Interviewer: The target is a bacterial thioredoxin family protein: MSLAVIKFSSEECGICHKMSFYDKKVAEELGLEFIDVKMQDTTAYRKYRKILLTQYPDKSEMGWPTYIICNSPEGEFQIVGEVKGGHPKGEFRSRLQEVLDSTGNQN

The starting binder is a nanobody, numbered sequentially along its chain: DVQLVESGGGVVQPGGSLRLSCVASGYTFSILFMGWYRQAPGKEREKVAHIYRAGITSYADSAKGRFTISRDESKNTVYLQMNSLRPEDTAAYYCRAYSSKLPKDYWGQGTLVTVSS

The predicted pose of the binder on its target:
């Protein structure tokens, strides 16, 4: 099973472009595989969006960028957490760290 | 500071098993994850497995189904159980800890695993 970040994005998204300067590197520093799913890559976009919405239909109204942290993105897809929108590099790292440090919410 | 001490390496035949251990000491509250990397002669160091503080695990494709990373929090120890070993698993295995406070890595000195007949 592999832990990954799926970035749902668009080539027309200025915030997505700005984030691309560091988002992959930050994810990889944290030991995450990085999958950039652009709307314009219709095969990948339909695949990952379909998998996501089958399990989590409330994600149908995601904005761009949206980062889904998941386990087994190609199989038993399991969302670990999410980061919505663009953020400065340090804040993006902190938000990813918080997702990874979540004990699965001990509530 | 975090200090990492690995053990459990050795020589085994193909199909054999080994269990690596990594004991962490020092200020460990800042550690987000620990993991195992390996480096074969003439190759780049590569990820084998990570275990995050929350208990989530992640594996390289080469390790899936054969290797299991686990943690004993009471002993500050991370294990790598390696089953069905192959000659291509021959490498120096390194324990890694990642500090969330200083985005910084800590590494052990390594333990050698040799898989040969």
């Amino acid at each position: 099973m592999s832990l990954a970040v799926i970035k749902f994005s668009s080539e027309e998204c200025g915030i997505c472009h700005k984030m691309s300067f560091y988002d992959k590197k930050v994810a990889e520093e944290l030991g995450l595989e990085f999958i950039d799913v652009k709307m314009q890559d219709t095969t990948a976009y339909r695949k990952y969006r379909k998998i996501l919405l089958t399990q989590y239909p409330d994600k149908s109204e995601m904005g761009w960028p949206t980062y889904i942290i998941c386990n087994s993105p190609e199989g038993e897809f399991q969302i670990v957490g999410e980061v919505k929108g663009g953020h400065p590099k340090g804040e993006f790292r902190s938000r990813l760290q918080e997702v990874l440090d979540s004990t699965g919410n001990q509530n | 500071d975090v200090q990492l001490v690995e053990s459990g390496g050795g020589v085994v035949q193909p199909g054999g098993s080994l269990r690596l251990s990594c004991v962490a000491s020092g200020y460990t509250f800042s550690i987000l994850f620990m993991g195992w990397y390996r480096q074969a002669p003439g190759k780049e160091r590569e990820k084998v497995a990570h275990i995050y503080r929350a208990g989530i695990t992640s594996y390289a494709d080469s390790a899936k189904g054969r290797f299991t990373i686990s943690r004993d929090e009471s002993k500050n120890t991370v294990y790598l159980q390696m089953n069905s070993l192959r000659p291509e698993d021959t490498a120096a295995y390194y324990c890694r800890a990642y500090s969330s406070k200083l985005p910084k890595d800590y590494w052990g000195q390594g333990t050698l695993v040799t898989v040969s007949s």

Where do they meet?

Designer: The site spans two helical stretches of the target, one carrying Glu29 and Leu30, the other Arg93, Gln97, Leu100 and Asp101. Beside them lie Gly31 in a loop and Leu3 and Val80 in strands. All structures and effects here come from comparing computer predictions, and none is measured.

Interviewer: What does changing the binder's threonine 57 to valine do?

Designer: It is expected to help, and this variant becomes the parent sequence. Both side chains only graze the target's Asn71 from CDR2. The binder's Tyr98 gains a hydrogen bond to the target's Gln97, so the benefit may be indirect.

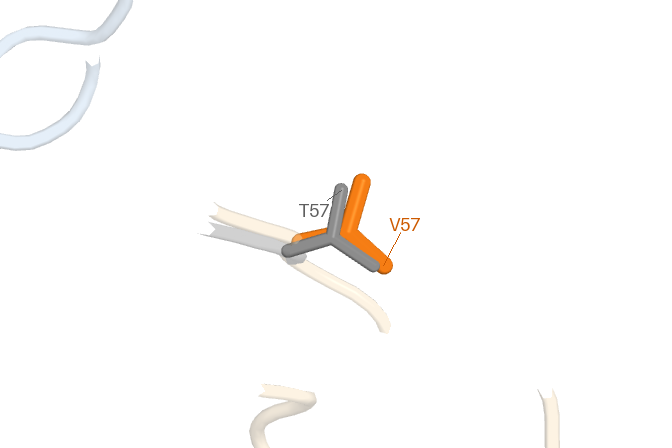
Threonine 57 to valine, with the old side chain gray and the new one orange; target residues are blue in close-ups, but none is near enough here. These views use one predicted model apiece and draw its polar contacts as dashes; only those that persist from model to model count as bonds in the text.

Interviewer: And phenylalanine 33 to methionine, in CDR1?

Designer: The predicted effect is strongly negative. Phe33 rests against the target's Leu30, and with methionine no reliable complex emerges. A flexible chain may be a poor substitute for that flat ring.

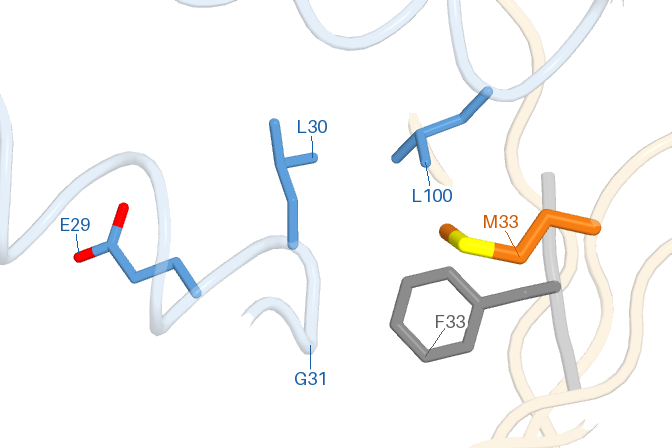
Phenylalanine 33 to methionine, near the target's Glu29, Leu30, Gly31 and Leu100.

Interviewer: What about histidine 50 to tyrosine together with tyrosine 52 to methionine?

Designer: The pair is expected to hurt badly. In the parent's CDR2, His50 lies against the target's Gly31, while Tyr52 packs with its Leu3 and Leu100 and hydrogen-bonds to the Leu30 backbone. The variant has no dependable pose, and either replacement could be responsible.

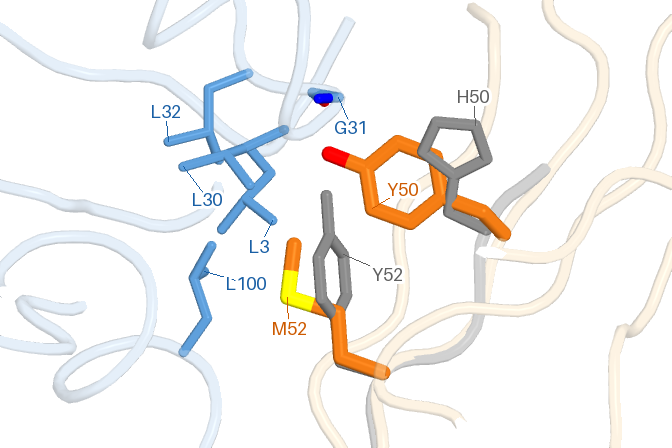
Histidine 50 to tyrosine and tyrosine 52 to methionine, overlaid on the parent's pose near the target's Leu3, Leu30, Gly31 and Leu100.

Interviewer: How does tyrosine 52 to phenylalanine fare?

Designer: It is far inferior by the score, and its placement becomes uncertain. Phenylalanine keeps the ring and lacks only the hydroxyl, which suggests that the hydrogen bond to the target's Leu30 backbone matters alongside the packing.

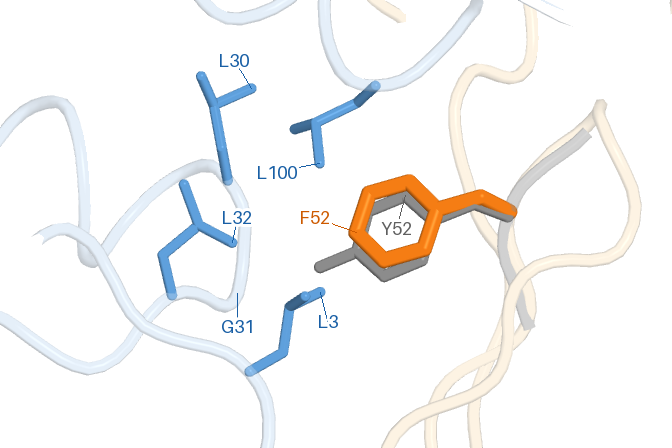
Tyrosine 52 to phenylalanine, overlaid on the parent's pose near the target's Leu3, Leu30 and Leu100.

Interviewer: And tyrosine 98 to leucine, in CDR3?

Designer: That is predicted to be highly deleterious. Tyr98 covers the target's Leu30 and hydrogen-bonds to its Gln97. Leucine is shorter and has no polar tip, which may explain why the model cannot settle on a complex.

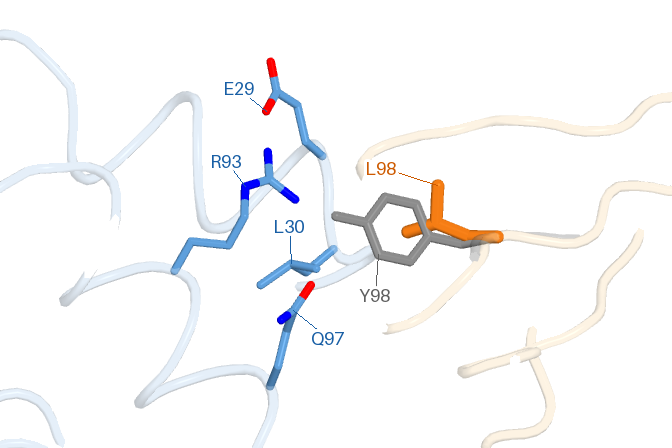
Tyrosine 98 to leucine, near the target's Glu29, Leu30, Arg93 and Gln97.

Interviewer: Suppose tyrosine 52 to histidine is combined with isoleucine 56 to aspartate.

Designer: The predicted effect is strongly negative, with no trustworthy pose. Both original CDR2 residues pack against the target's Leu3 and Leu100. A smaller polar ring and a charge plausibly suit that greasy patch poorly, though this variant cannot separate their effects.

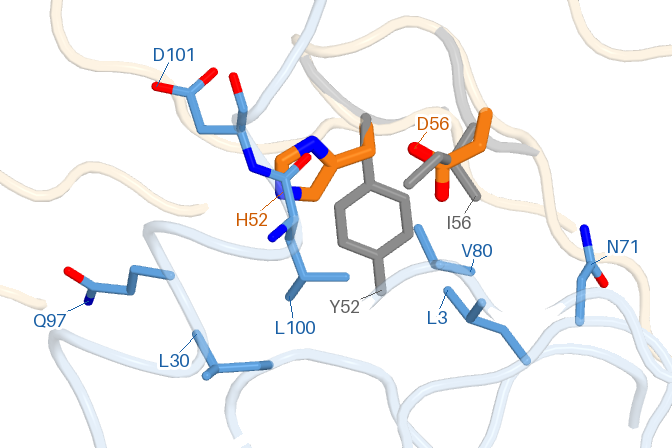
Tyrosine 52 to histidine and isoleucine 56 to aspartate, overlaid on the parent's pose near the target's Leu3, Leu30, Val80 and Leu100.

Interviewer: What happens with arginine 96 to histidine?

Designer: It is expected to hurt greatly. Arg96 reaches from CDR3 to hydrogen-bond with the backbone of the target's Glu29. Histidine is probably too short to do so, and the docking becomes unreliable.

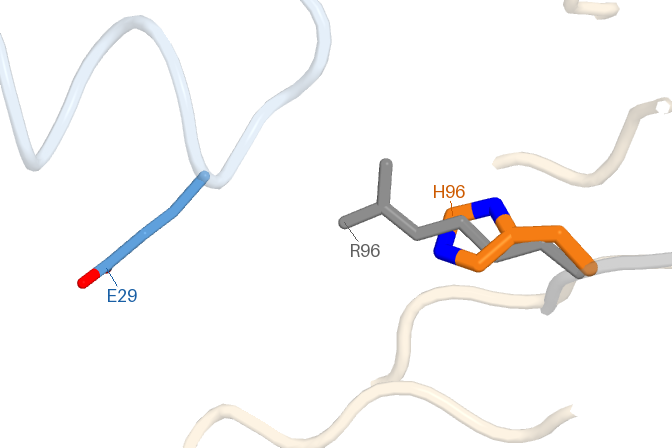
Arginine 96 to histidine, overlaid on the parent's pose beside the target's Glu29.

Interviewer: And isoleucine 56 to leucine with aspartate 105 to threonine?

Designer: This variant is superior by the score, so both replacements carry forward. Ile56 touches the target's Leu3 and Leu100, whereas Leu56 here touches just Leu100. Position 105, in CDR3, has no lasting target contact either way. The contacts do not explain the gain, and neither replacement can take the credit alone.

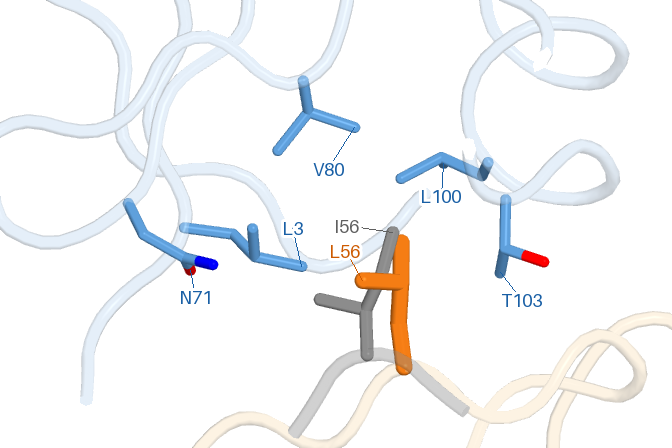
Isoleucine 56 to leucine, near the target's Leu3, Val80, Leu100 and Thr103.

Interviewer: What about serine 100 to threonine, in CDR3?

Designer: It is predicted to be neutral, so serine stays. Threonine packs against the target's Gln97, which serine only brushes. However, the binder's Leu32 loses contact with the target's Asp101, and the binder's Lys47 loses its hydrogen bond to the target's Gly31 backbone. These shifts may cancel out.

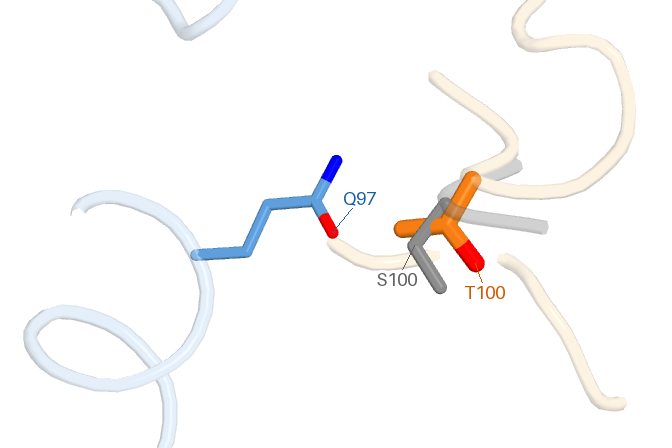
Serine 100 to threonine, beside the target's Gln97.

Interviewer: And serine 100 to asparagine?

Designer: The predicted effect is negative. Asparagine also sits more closely against the target's Gln97, so the contacts leave the decline unexplained. With either larger side chain, extra contact brings no predicted gain.

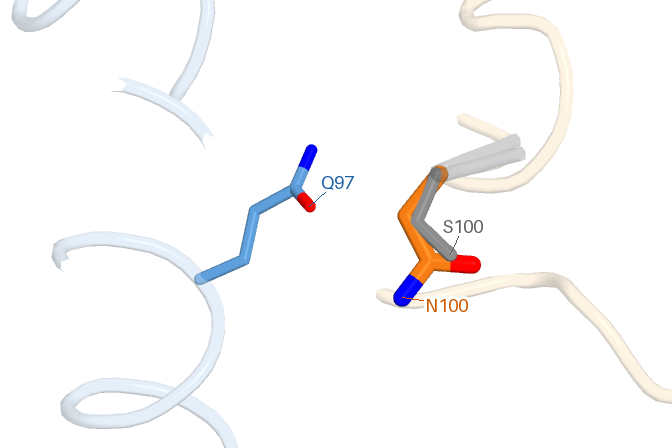
Serine 100 to asparagine, beside the target's Gln97.

Interviewer: How about serine 58 to arginine, in CDR2?

Designer: It is far inferior by the score. Ser58 nestles against the target's Leu3, and the arginine variant has no convincing pose. There may be too little room for a long, charged side chain beside that strand.

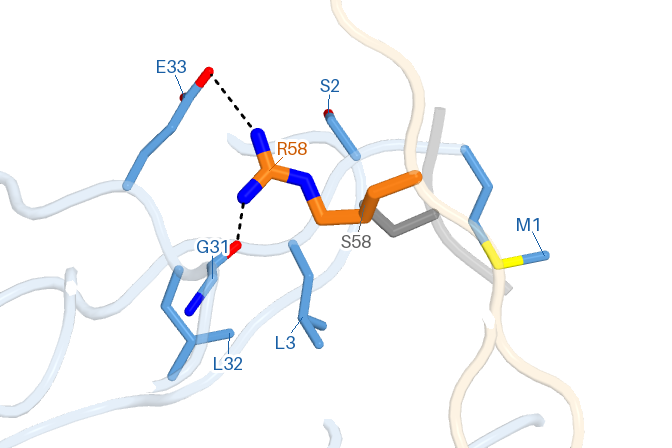
Serine 58 to arginine, near the target's Met1, Ser2, Leu3 and Glu33.

Interviewer: What of phenylalanine 33 to tryptophan plus leucine 56 to aspartate?

Designer: Together they are predicted to be severely deleterious, leaving the complex ill defined. Tryptophan may crowd the spot where Phe33 meets the target's Leu30, and aspartate puts a charge where Leu56 meets the target's Leu100. Either could account for the loss.

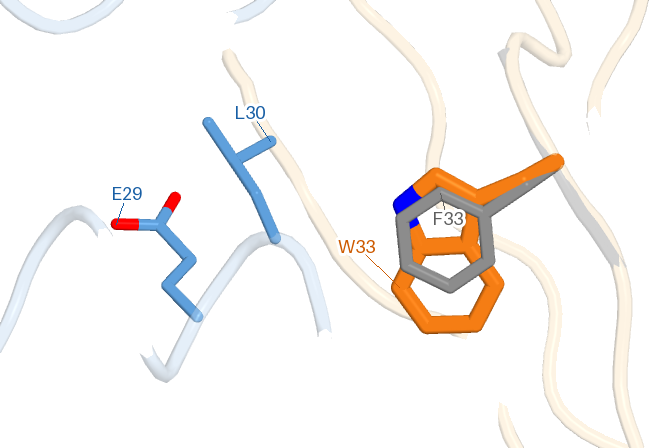
Phenylalanine 33 to tryptophan, overlaid on the parent's pose near the target's Glu29 and Leu30.

Interviewer: And serine 99 to aspartate?

Designer: It is expected to help, and it joins the parent sequence. Neither residue holds a steady target contact, but the neighboring Ser100 now packs against the target's Gln97 and hydrogen-bonds to it through its own backbone. Aspartate may favor a CDR3 shape that presents its neighbor better.

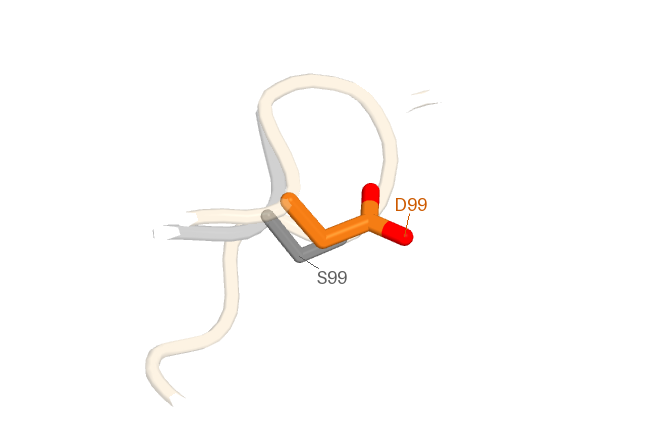
Serine 99 to aspartate, with no target residue close enough to draw.

Interviewer: What about tyrosine 52 to arginine with leucine 56 to isoleucine?

Designer: The predicted effect is strongly negative, and no pose is credible. In this parent, Leu56 touches the target's Val80, Leu100 and Thr103, while Tyr52 still bridges its Leu3, Leu100 and Leu30 backbone. A charge among those leucines is the likelier problem, though the pair cannot establish that.

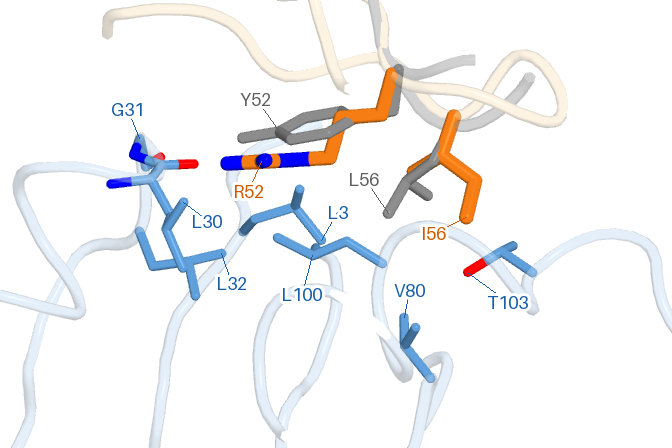
Tyrosine 52 to arginine and leucine 56 to isoleucine, overlaid on the parent's pose near the target's Leu3, Leu30, Val80 and Leu100.

Interviewer: And arginine 53 to lysine, in CDR2?

Designer: It is expected to hurt badly. Arg53 forms a salt bridge with the target's Asp101, which lysine scarcely reaches. The binder's Leu32 gains contact with the target's Leu100, evidently without compensating. Arginine's reach and forked, hydrogen-bonding tip seem to matter beyond its charge.

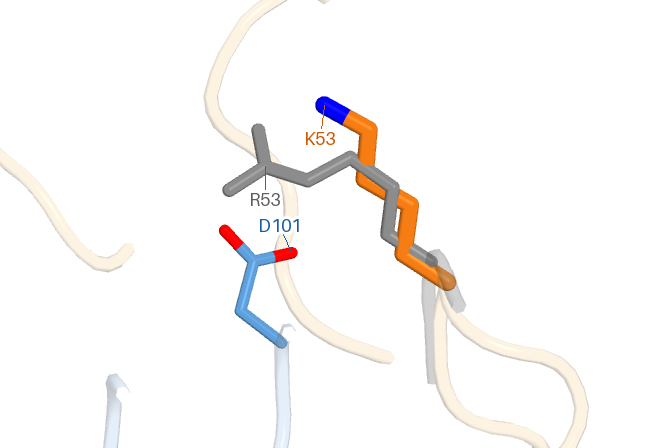
Arginine 53 to lysine, beside the target's Asp101.

Interviewer: How does tyrosine 52 to histidine do by itself?

Designer: It is far inferior by the score, again without a reliable pose. Histidine can hydrogen-bond, but is probably too short to reach the target's Leu30 backbone while covering its Leu3 and Leu100. So its earlier pairing says little about aspartate at 56.

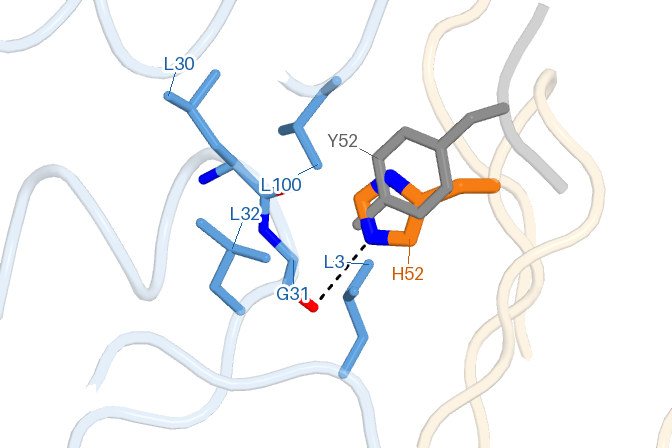
Tyrosine 52 to histidine, near the target's Leu3, Leu30 and Leu100.

Interviewer: And leucine 56 to isoleucine alone?

Designer: That is predicted to be neutral, and leucine stays. Isoleucine keeps the target's Leu100 and trades its Val80 and Thr103 for Leu3, so either hydrophobic shape appears to fit. This points to Arg52 as the cause of the loss when the two are combined.

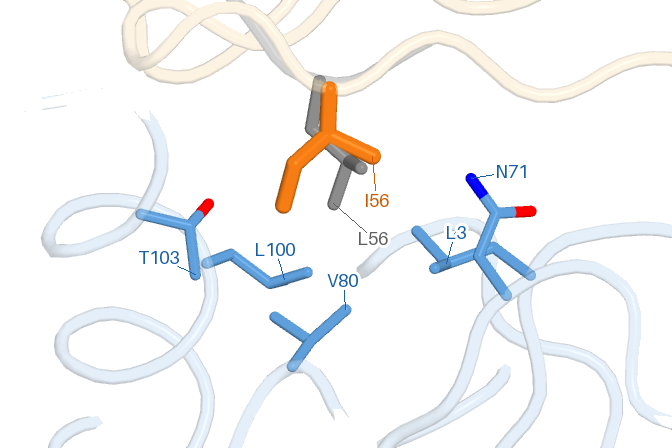
Leucine 56 to isoleucine, near the target's Leu3, Val80, Leu100 and Thr103.

Interviewer: What about valine 57 to tyrosine with tyrosine 98 to lysine?

Designer: The pair is predicted to be highly deleterious, with no settled complex. Val57 hardly meets the target, whereas Tyr98 by now packs on its Glu29 and Leu30 and hydrogen-bonds to Glu29 and Gln97. Losing that ring is the likelier cause, given the leucine result, but Tyr57 could contribute.

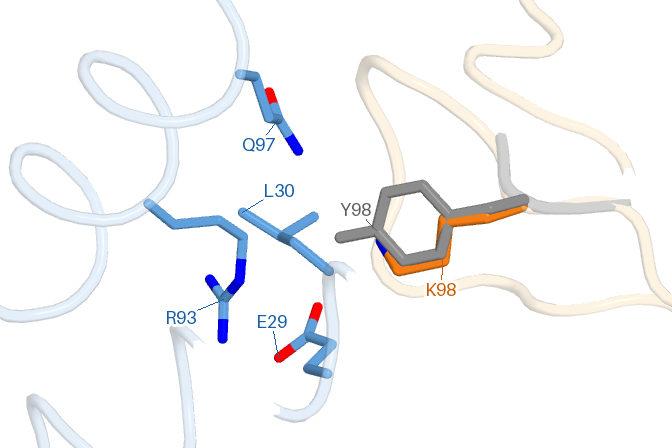
Tyrosine 98 to lysine, overlaid on the parent's pose near the target's Glu29, Leu30, Arg93 and Gln97.

Interviewer: And histidine 50 to leucine?

Designer: It is predicted to be beneficial and is kept. Both residues lie against the target's Gly31, so no new contact explains the gain. A nonpolar side chain may fit there better, or cost less to shield from water.

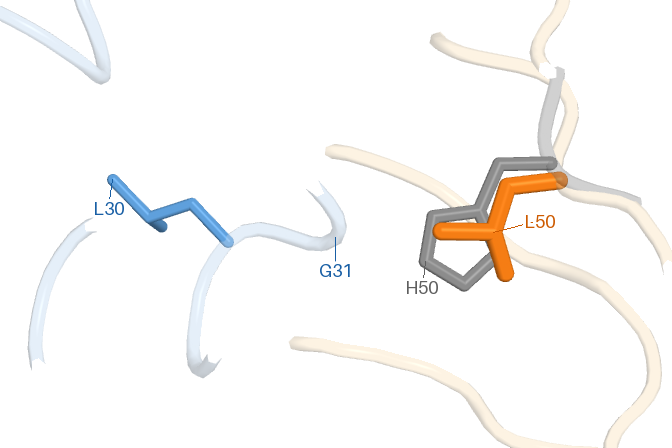
Histidine 50 to leucine, near the target's Leu30 and Gly31.

Interviewer: Which design comes out best overall?

Designer: That variant, which carries Leu50, Leu56, Val57, Asp99 and Thr105. It is far superior to the start by the score, with a confidently predicted interface. Its sequence is: DVQLVESGGGVVQPGGSLRLSCVASGYTFSILFMGWYRQAPGKEREKVALIYRAGLVSYADSAKGRFTISRDESKNTVYLQMNSLRPEDTAAYYCRAYDSKLPKTYWGQGTLVTVSS

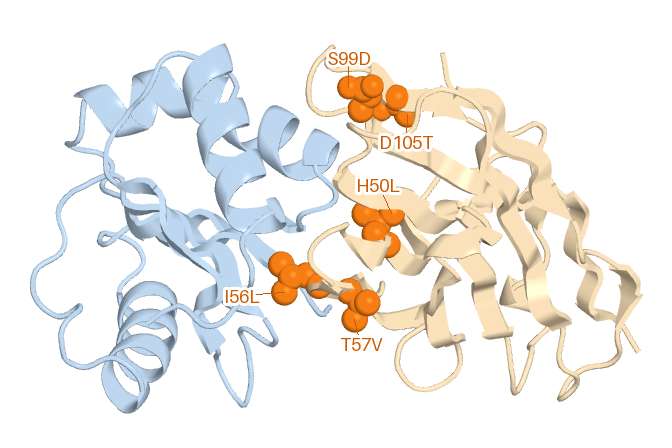
The final complex, with the target pale blue, the binder pale orange and the side chains that differ from the start as orange spheres.

Interviewer: So what does this target want from a binder?

Designer: The predictions favor an aromatic core held by precise polar contacts. The binder's Phe33 and Tyr98 cover the target's Leu30, with Tyr98 also hydrogen-bonding to Glu29 and Gln97. Tyr52 appears to need both its ring, against the target's Leu3 and Leu100, and its hydroxyl, for the Leu30 backbone. Arginine is favored at binder positions 53 and 96, for the target's Asp101 and Glu29 backbone respectively.

Around that core, the predictions favor leucine at 50, leucine or isoleucine at 56, and small residues at 58 and 100. Valine at 57 and aspartate at 99 seem to help indirectly. They disfavor arginine at 58, asparagine at 100 and, more tentatively, a charge at 56. Above all, they argue against replacing those three aromatics and two arginines, even with close chemical relatives.